A tyrosine on a helix of the regulatory protein RecX stood out in this site, with methionines, lysines and a leucine around it and a phenylalanine on the chain's tail nearby. All structures and binding outcomes here were predictions, with no affinity measurements behind them.

Target sequence: MSQALEKLRQYCAYQERCHSEVKYRALELGMRGNEVEEAIAALIADNFLNEERFAKAYAGGKFRMKQWGRKKIQASLKMKQVSAYCIKKGLAEIDEDDYLQVVQQQAEKKYQSLKGEIPMKRKYKTMQYLLQRGFEQELISEALEQIANNSDFK

Starting minibinder: EPDLLSGNWTPEEANELRQEFRREIPSGLLLSFVAREMRRAREQGVPLERFRRAVEEFLASDAAAQ

Predicted complex (target, then binder):
């Protein structure tokens, strides 16, 4: 086992990694050509590297710690070159009821911060904010209907 | 007394207002937002002229409110 391969094992053991991260680290360690692909295959075979496991940990972490919506999580995973299959599996780990609760809480918080503006402007600004955080427009609209149910058109 | 105060929008009135918004509002997010607010106003029985005024106030309060 090469010294570089053992360093890659340690790299993966410290935290979950995606394939692109391991590839970049292998290049930093001086691996080239087929050596990189063989190292990745060995790490997968020995269960040090699992991109589905990475996607699940990443999505869950970004949702819990940063309260990102699924669209933002998906975009970030695509930038890391994670496969569509693994992204789907990662996003599926987010509990739907927890997700809807976060959408509602974030919409309420943002809407309340805009008191003093006309209701339609508050709703629009709230929607823009949550879209930028990666939440789905239909879910945001449903949350706003529950918050701004009174006197919107006075 | 006209039904303008009743909140019962005719299909023709709703269609005419949608076409007006498509011509006046930049495409994309803002138009889709106003369209959803229109559907909600109709469902809540808000009179058409009250909804129109609310949209006008909203658009006038935007960054180009002069």
């Amino acid at each position: 086992m090469s010294q570089a391969l053992e360093k890659l094992r340690q790299y993966c053991a410290y935290q979950e990694r995606c394939h692109s991260e391991v590839k970049y680290r292998a290049l930093e360690l001086g691996m080239r050509g087929n050596e990189v692909e063989e190292a990745i295959a060995a790490l997968i075979a020995d269960n040090f590297l699992n991109e589905e496991r990475f996607a699940k940990a990443y999505a869950g972490g970004k949702f819990r710690m940063k309260q990102w919506g699924r669209k933002k999580i998906q975009a970030s995973l695509k930038m890391k070159q994670v496969s569509a299959y693994c992204i789907k599996k990662g996003l599926a780990e987010i509990d739907e009821d927890d997700y809807l609760q976060v959408v509602q809480q974030q919409a309420e918080k943002k809407y309340q911060s805009l008191k003093g503006e006309i209701p339609m402007k508050r709703k629009y600004k709230t929607m823009q904010y949550l879209l930028q955080r990666g939440f789905e427009q239909e879910l945001i609209s449903e949350a706003l209907e529950q918050i701004a149910n009174n006197s919107d058109f006075k | 007394e006209p039904d303008l105060l009743s909140g019962n929008w005719t299909p023709e009135e709703a269609n005419e207002l949608r076409q007006e918004f498509r011509r006046e509002i930049p495409s994309g997010l803002l138009l889709s937002f106003v369209a959803r607010e229109m559907r909600r106003a109709r469902e809540q029985g808000v009179p058409l002229e009250r909804f129109r005024r609310a949209v006008e106030e909203f658009l006038a309060s935007d960054a180009a409110a002069q």

Residues numbered above 100 belong to the target, and all others to the binder. The binder's second and third helices lay against that tyrosine, Y124, and its neighbors, and also reached F153 on the tail. Each candidate was made from the baseline, the best design so far, and compared with it.

The first candidate combined L30F and F33L in the second helix, where L30 had rested on Y124 and F33 on M120, K123, Y124 and M127. It was expected to be a weaker binder. F30 reached M120 as well as Y124, but L33 lost M120, and R36 lost its hydrogen bond to S141. A ring at 30 apparently could not replace one at 33, though either mutation could have been responsible.

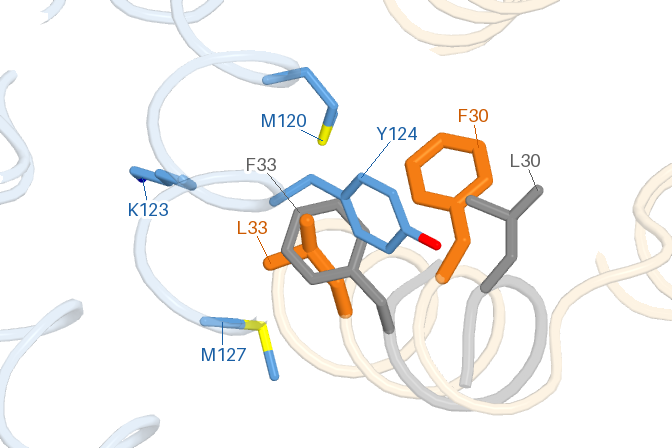
F33L and L30F beside target M120, K123, Y124 and M127, with old side chains gray, new ones orange and target residues blue. Each close-up shows one of several predicted models, with close polar atoms joined by dashes; the text follows the consensus of the predictions, so the two can differ.

R40Y and R50K came next. R40, in the second helix, had packed on E145 close to the like-charged K123, and R50, in the third, had touched F153. Predicted affinity was essentially unchanged, so the baseline stayed. Y40 leaned on A148, while K50 only grazed F153. Relief from charge repulsion may have offset the lost packing.

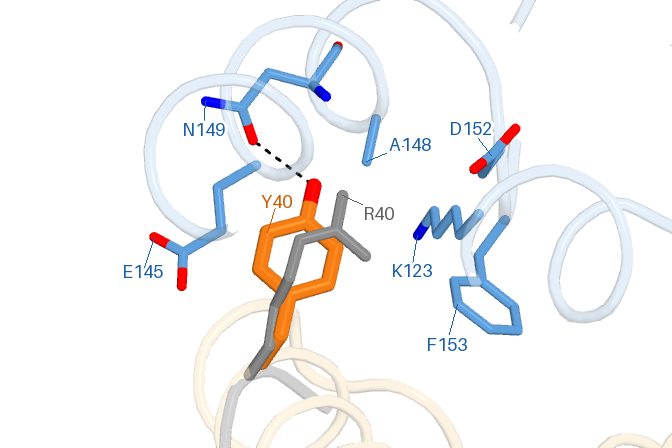
R40Y with target K123, E145, A148, N149, D152 and F153.

E37L and Q44G replaced two polar residues of the second helix. E37 had formed a salt bridge with K123 while sitting near the acidic D152, and Q44 had hydrogen-bonded to N149. The calculation strongly disfavored the pair and gave no reliable binding pose. Losing both polar links, while introducing a helix-loosening glycine, was a plausible cause.

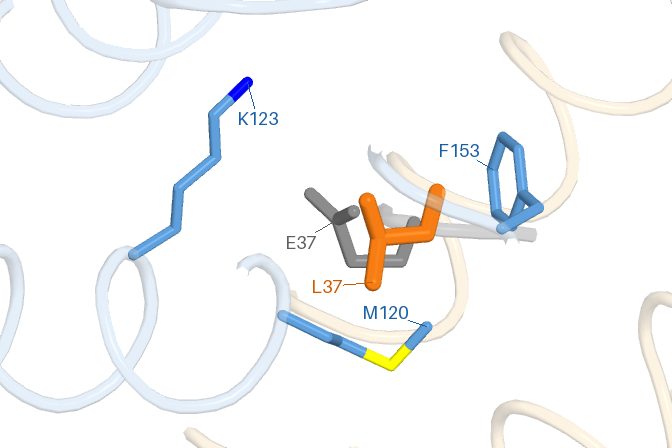
E37L with target M120, K123 and F153.

Another candidate carried R22I, at a first-helix position without steady target contact, and F33P, at the ring lying between M120, K123, Y124 and M127. Predicted affinity was far lower, and the complex could not be modelled with confidence. Proline was the likelier culprit, since it both removes the ring and interrupts a helix's backbone hydrogen bonds.

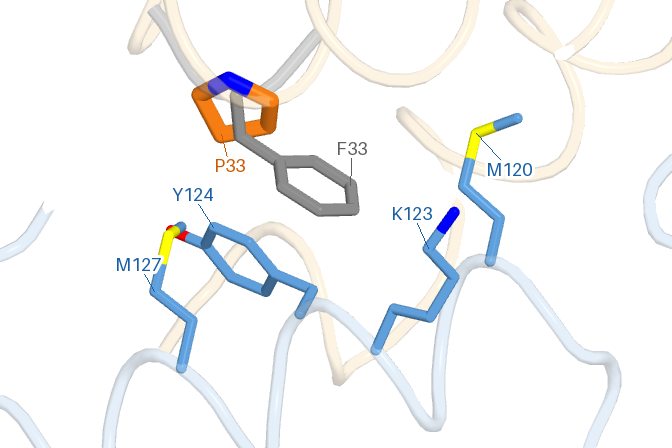
F33P, laid onto the earlier design's pose, with target M120, K123, Y124 and M127.

R36Y and F58L involved both interface helices. R36 had packed against S141 and hydrogen-bonded to it, while F58 had covered M120, K121 and Y124. Together the mutations were predicted to diminish binding. Y36 kept the packing without the hydrogen bond, L58 fell short of Y124, and L29 slipped off M127. Although F51 gained M120, thinner coverage around Y124 probably outweighed that.

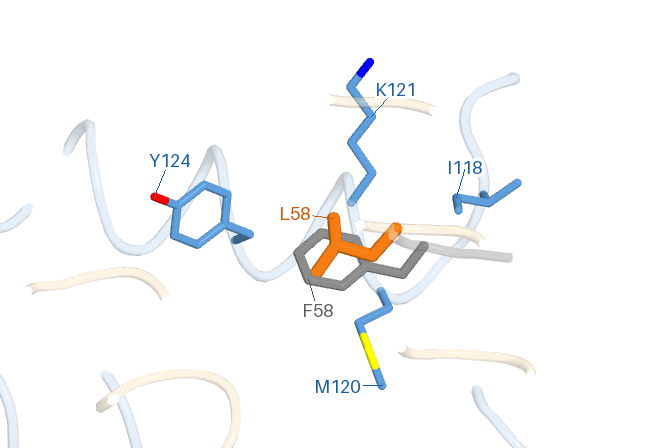
F58L with target I118, M120, K121 and Y124.

F33W and F58M changed the two phenylalanines that shared M120 and Y124. This candidate was expected to be a much weaker binder, and its placement on the target was uncertain. Tryptophan may have been too large for the space at 33, or flexible methionine a poor substitute for the flat ring at 58.

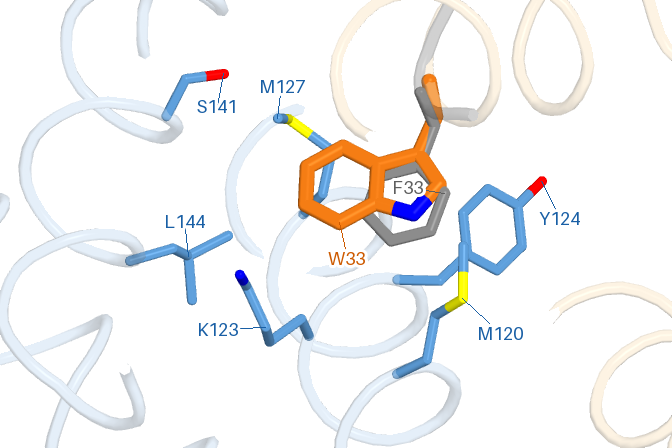
F33W with target M120, K123, Y124, M127, S141 and L144.

L30I reshaped the leucine on Y124, and R36A removed the arginine bonded to S141. The calculation showed no real preference, and the baseline was kept. I30 still packed on Y124, whereas A36 made no lasting contact. The S141 hydrogen bond therefore seemed dispensable, and another aliphatic side chain could serve at 30.

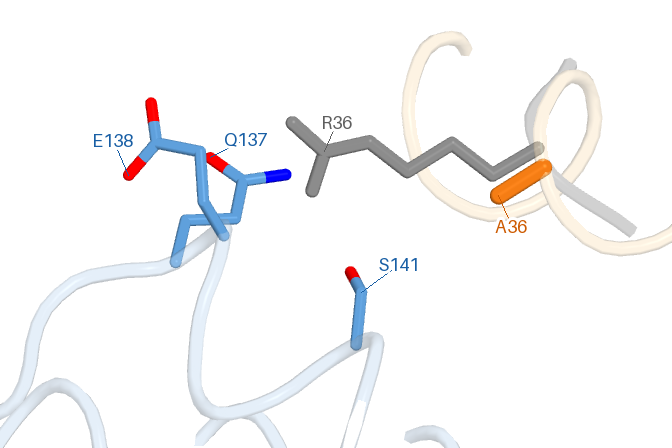
R36A with target Q137, E138 and S141.

The same contacts, with Y124 and S141, were at stake in L30Y and R36I. Predicted affinity was lower. Y30 stayed on Y124, I36 packed on Q137, and L29 traded M127 for Q128. Since alanine had been tolerated at 36, the loss of arginine was an unlikely explanation. Crowding by the ring at 30, or isoleucine's branched shape at 36, fitted better.

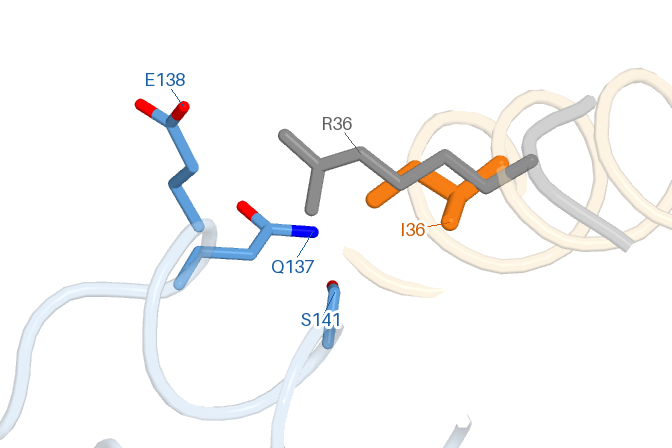
R36I with target Q137, E138 and S141.

S27D, in the loop before the second helix, and A65D, near the end of the third, altered residues with no steady hold on the target. The pair was predicted to boost binding and became the baseline. D65 formed salt bridges with K121 and K125, despite the nearby E117, while D27 just brushed Y124. S61 also gained a hydrogen bond to K121, and R50 one to the F153 backbone. Pairing an acid with those lysines was the most evident source of the gain.

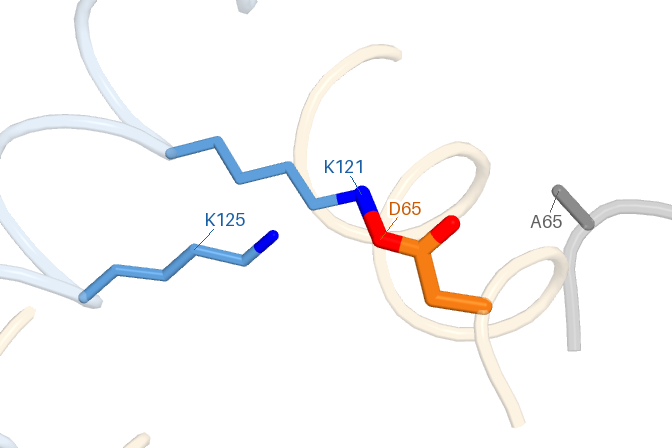
A65D with target K121 and K125, the old binder laid onto the new pose.

F51V and F58Y both lay in the third helix, where F51 had packed on F153 and F58 on M120, K121 and Y124. Predicted affinity fell sharply, with no dependable pose. Valine may have left a cavity near F153, and tyrosine's hydroxyl may have been hard to accommodate in the packed space at 58. The two effects could not be separated.

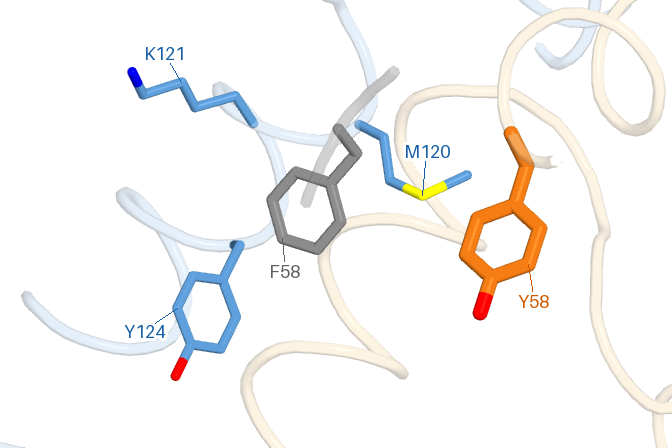
F58Y, laid onto the earlier design's pose, with target M120, K121 and Y124.

V46A shortened a loop residue touching F153, and D65A removed the acid paired with K121 and K125. This candidate was disfavored by the calculation. Neither alanine kept a steady contact, and hydrogen bonds from S61 to K121 and from Q44 to N150 disappeared. The result supported a role for D65, although lost packing at 46 could also have contributed.

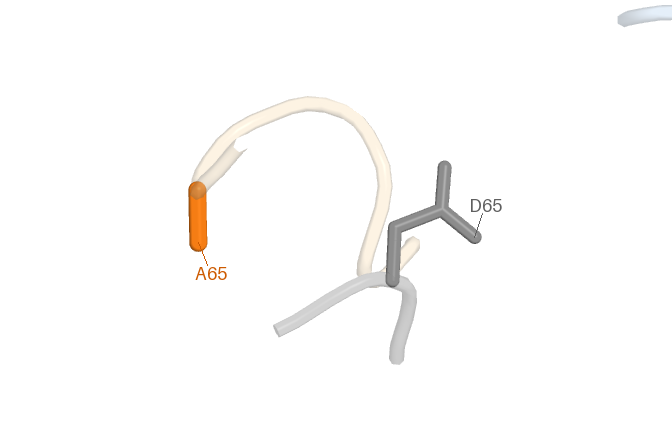
D65A, with the old binder laid onto the new pose and no target residue close enough to be drawn.

E37Y replaced the glutamate between K123 and D152, and A54L enlarged a third-helix alanine on F153. The result was expected to be a stronger binder, and both mutations were carried forward. Y37 packed on M120, K123, D152 and F153 and hydrogen-bonded to D152, while L54 touched M120 and F153. R36 gained a salt bridge to E145 and R40 a hydrogen bond to N149, and Q44 moved from N150 to F153. Filling the space between M120 and F153, and turning a repulsion with D152 into a hydrogen bond, probably more than repaid the lost K123 salt bridge.

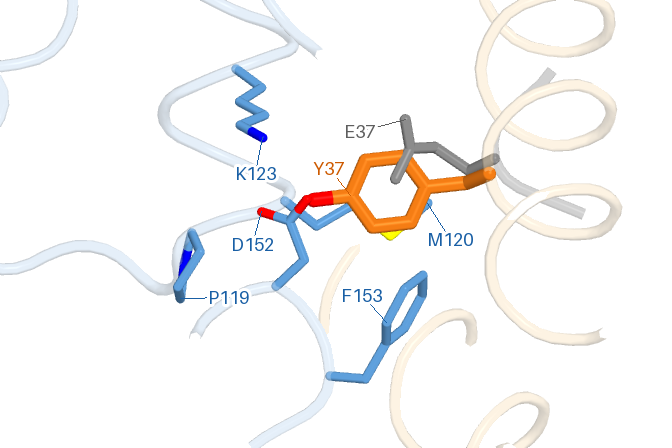
E37Y with target P119, M120, K123, D152 and F153.

L29P and L30A changed neighboring leucines early in the second helix. Both had packed on Y124, and L29 on L131 too. The mutations were predicted to diminish binding greatly. A30 still touched Y124, but P29 only skimmed Y124 and Q128, and hydrogen bonds from S32 to Q137 and from the S61 backbone to K121 were lost. The smaller side chains likely left this hydrophobic patch poorly covered.

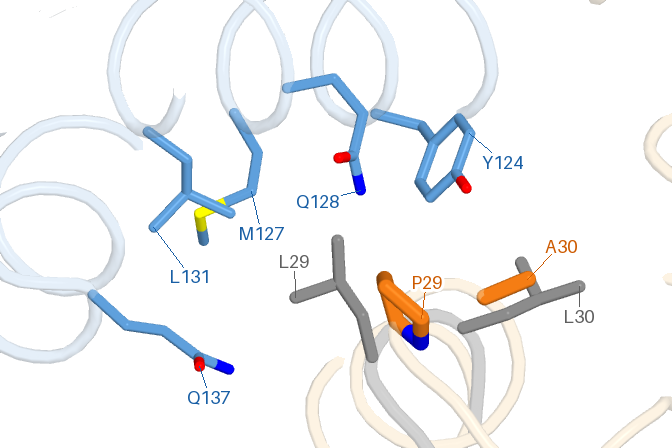
L29P and L30A with target Y124, M127, Q128, L131 and Q137.

L30M was then paired with D62M. L30 had lain on Y124, while D62, in the third helix, had hardly reached K121 and Y124. The calculation favored this candidate, which became the baseline. M30 held on to Y124, M62 packed on both K121 and Y124, and V34 gained M120. Methionine probably suited the tyrosine ring and the lysine's hydrocarbon stem better than a short acid did, though M30 may have shared the credit.

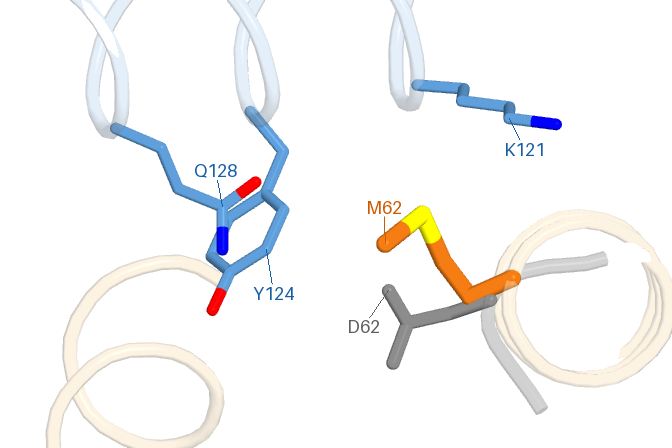
D62M with target K121, Y124 and Q128.

L54R and F58S put polar side chains in place of the leucine on F153 and the ring on M120, K121 and Y124. A much weaker binder was expected, and no trustworthy pose emerged. The likely reason was a charge driven into a hydrophobic region just as a large packing surface was taken away.

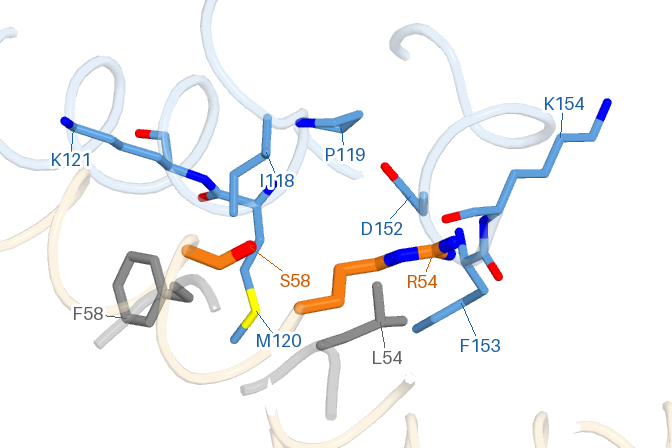
L54R and F58S, laid onto the earlier design's pose, with target I118, P119, M120, K121, D152, F153 and K154.

L29A trimmed the leucine spanning Y124 and L131, and A41V enlarged a second-helix alanine against F153. Predicted affinity was far lower. V41 remained on F153, but A29 lost L131 and scarcely met Y124 or Q128. S32 let go of Q137, and R36 of E138 and S141. The resemblance to the L29P candidate suggested that leucine's reach helped seat this end of the helix, though crowding at 41 remained possible.

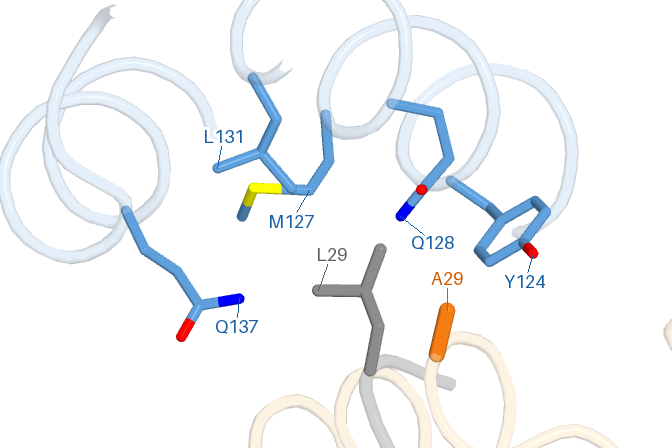
L29A with target Y124, M127, Q128, L131 and Q137.

M30F and R40Q followed. M30 had packed on Y124, while R40, still near K123, had packed on E145 and F153, hydrogen-bonded to N149 and formed a salt bridge with D152. The pair was strongly disfavored by the calculation. F30 stayed on Y124, but V34 lost M120, and Q40 kept the packing and hydrogen bond without the salt bridge. These modest changes did not fully explain so large a drop. A ring at 30 may again have fitted poorly, or R40 may have mattered more than it did in the starting design.

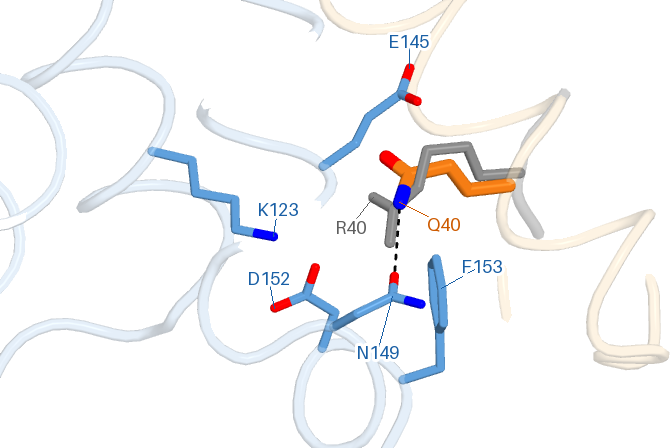
R40Q with target K123, E145, N149, D152 and F153.

The best design overall carried S27D, L30M, E37Y, A54L, D62M and A65D. Its predicted affinity was far higher than that of the start, and its interface was modelled with confidence, with D27 hydrogen-bonded to Y124.

Final sequence: EPDLLSGNWTPEEANELRQEFRREIPDGLMLSFVARYMRRAREQGVPLERFRRLVEEFLASMAADQ

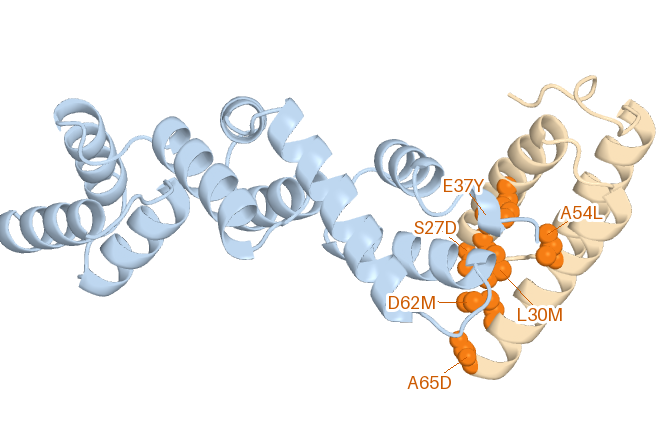
The whole final complex, with the target pale blue, the binder pale orange and side chains that differ from the start as orange spheres.

The predictions favored broad hydrophobic coverage of the target's M120 and Y124, centered on phenylalanines at binder positions 33 and 58. Around them they favored a leucine at 29 reaching L131, a medium aliphatic side chain at 30 and a methionine at 62. Toward F153 they favored a tyrosine at 37 bonding to D152 and a leucine at 54, supported by V46 and F51. At the edges, the preferred charges complemented the target's: an acid at 65 for K121 and K125, and possibly an arginine at 40 for D152.

Because mutations came in pairs, each of these preferences remained an inference. The features to avoid were those found in candidates predicted to bind more weakly: any tested replacement of F33 or F58, a short side chain at 29, a ring at 30, a charge at 54, and proline or glycine in the second helix.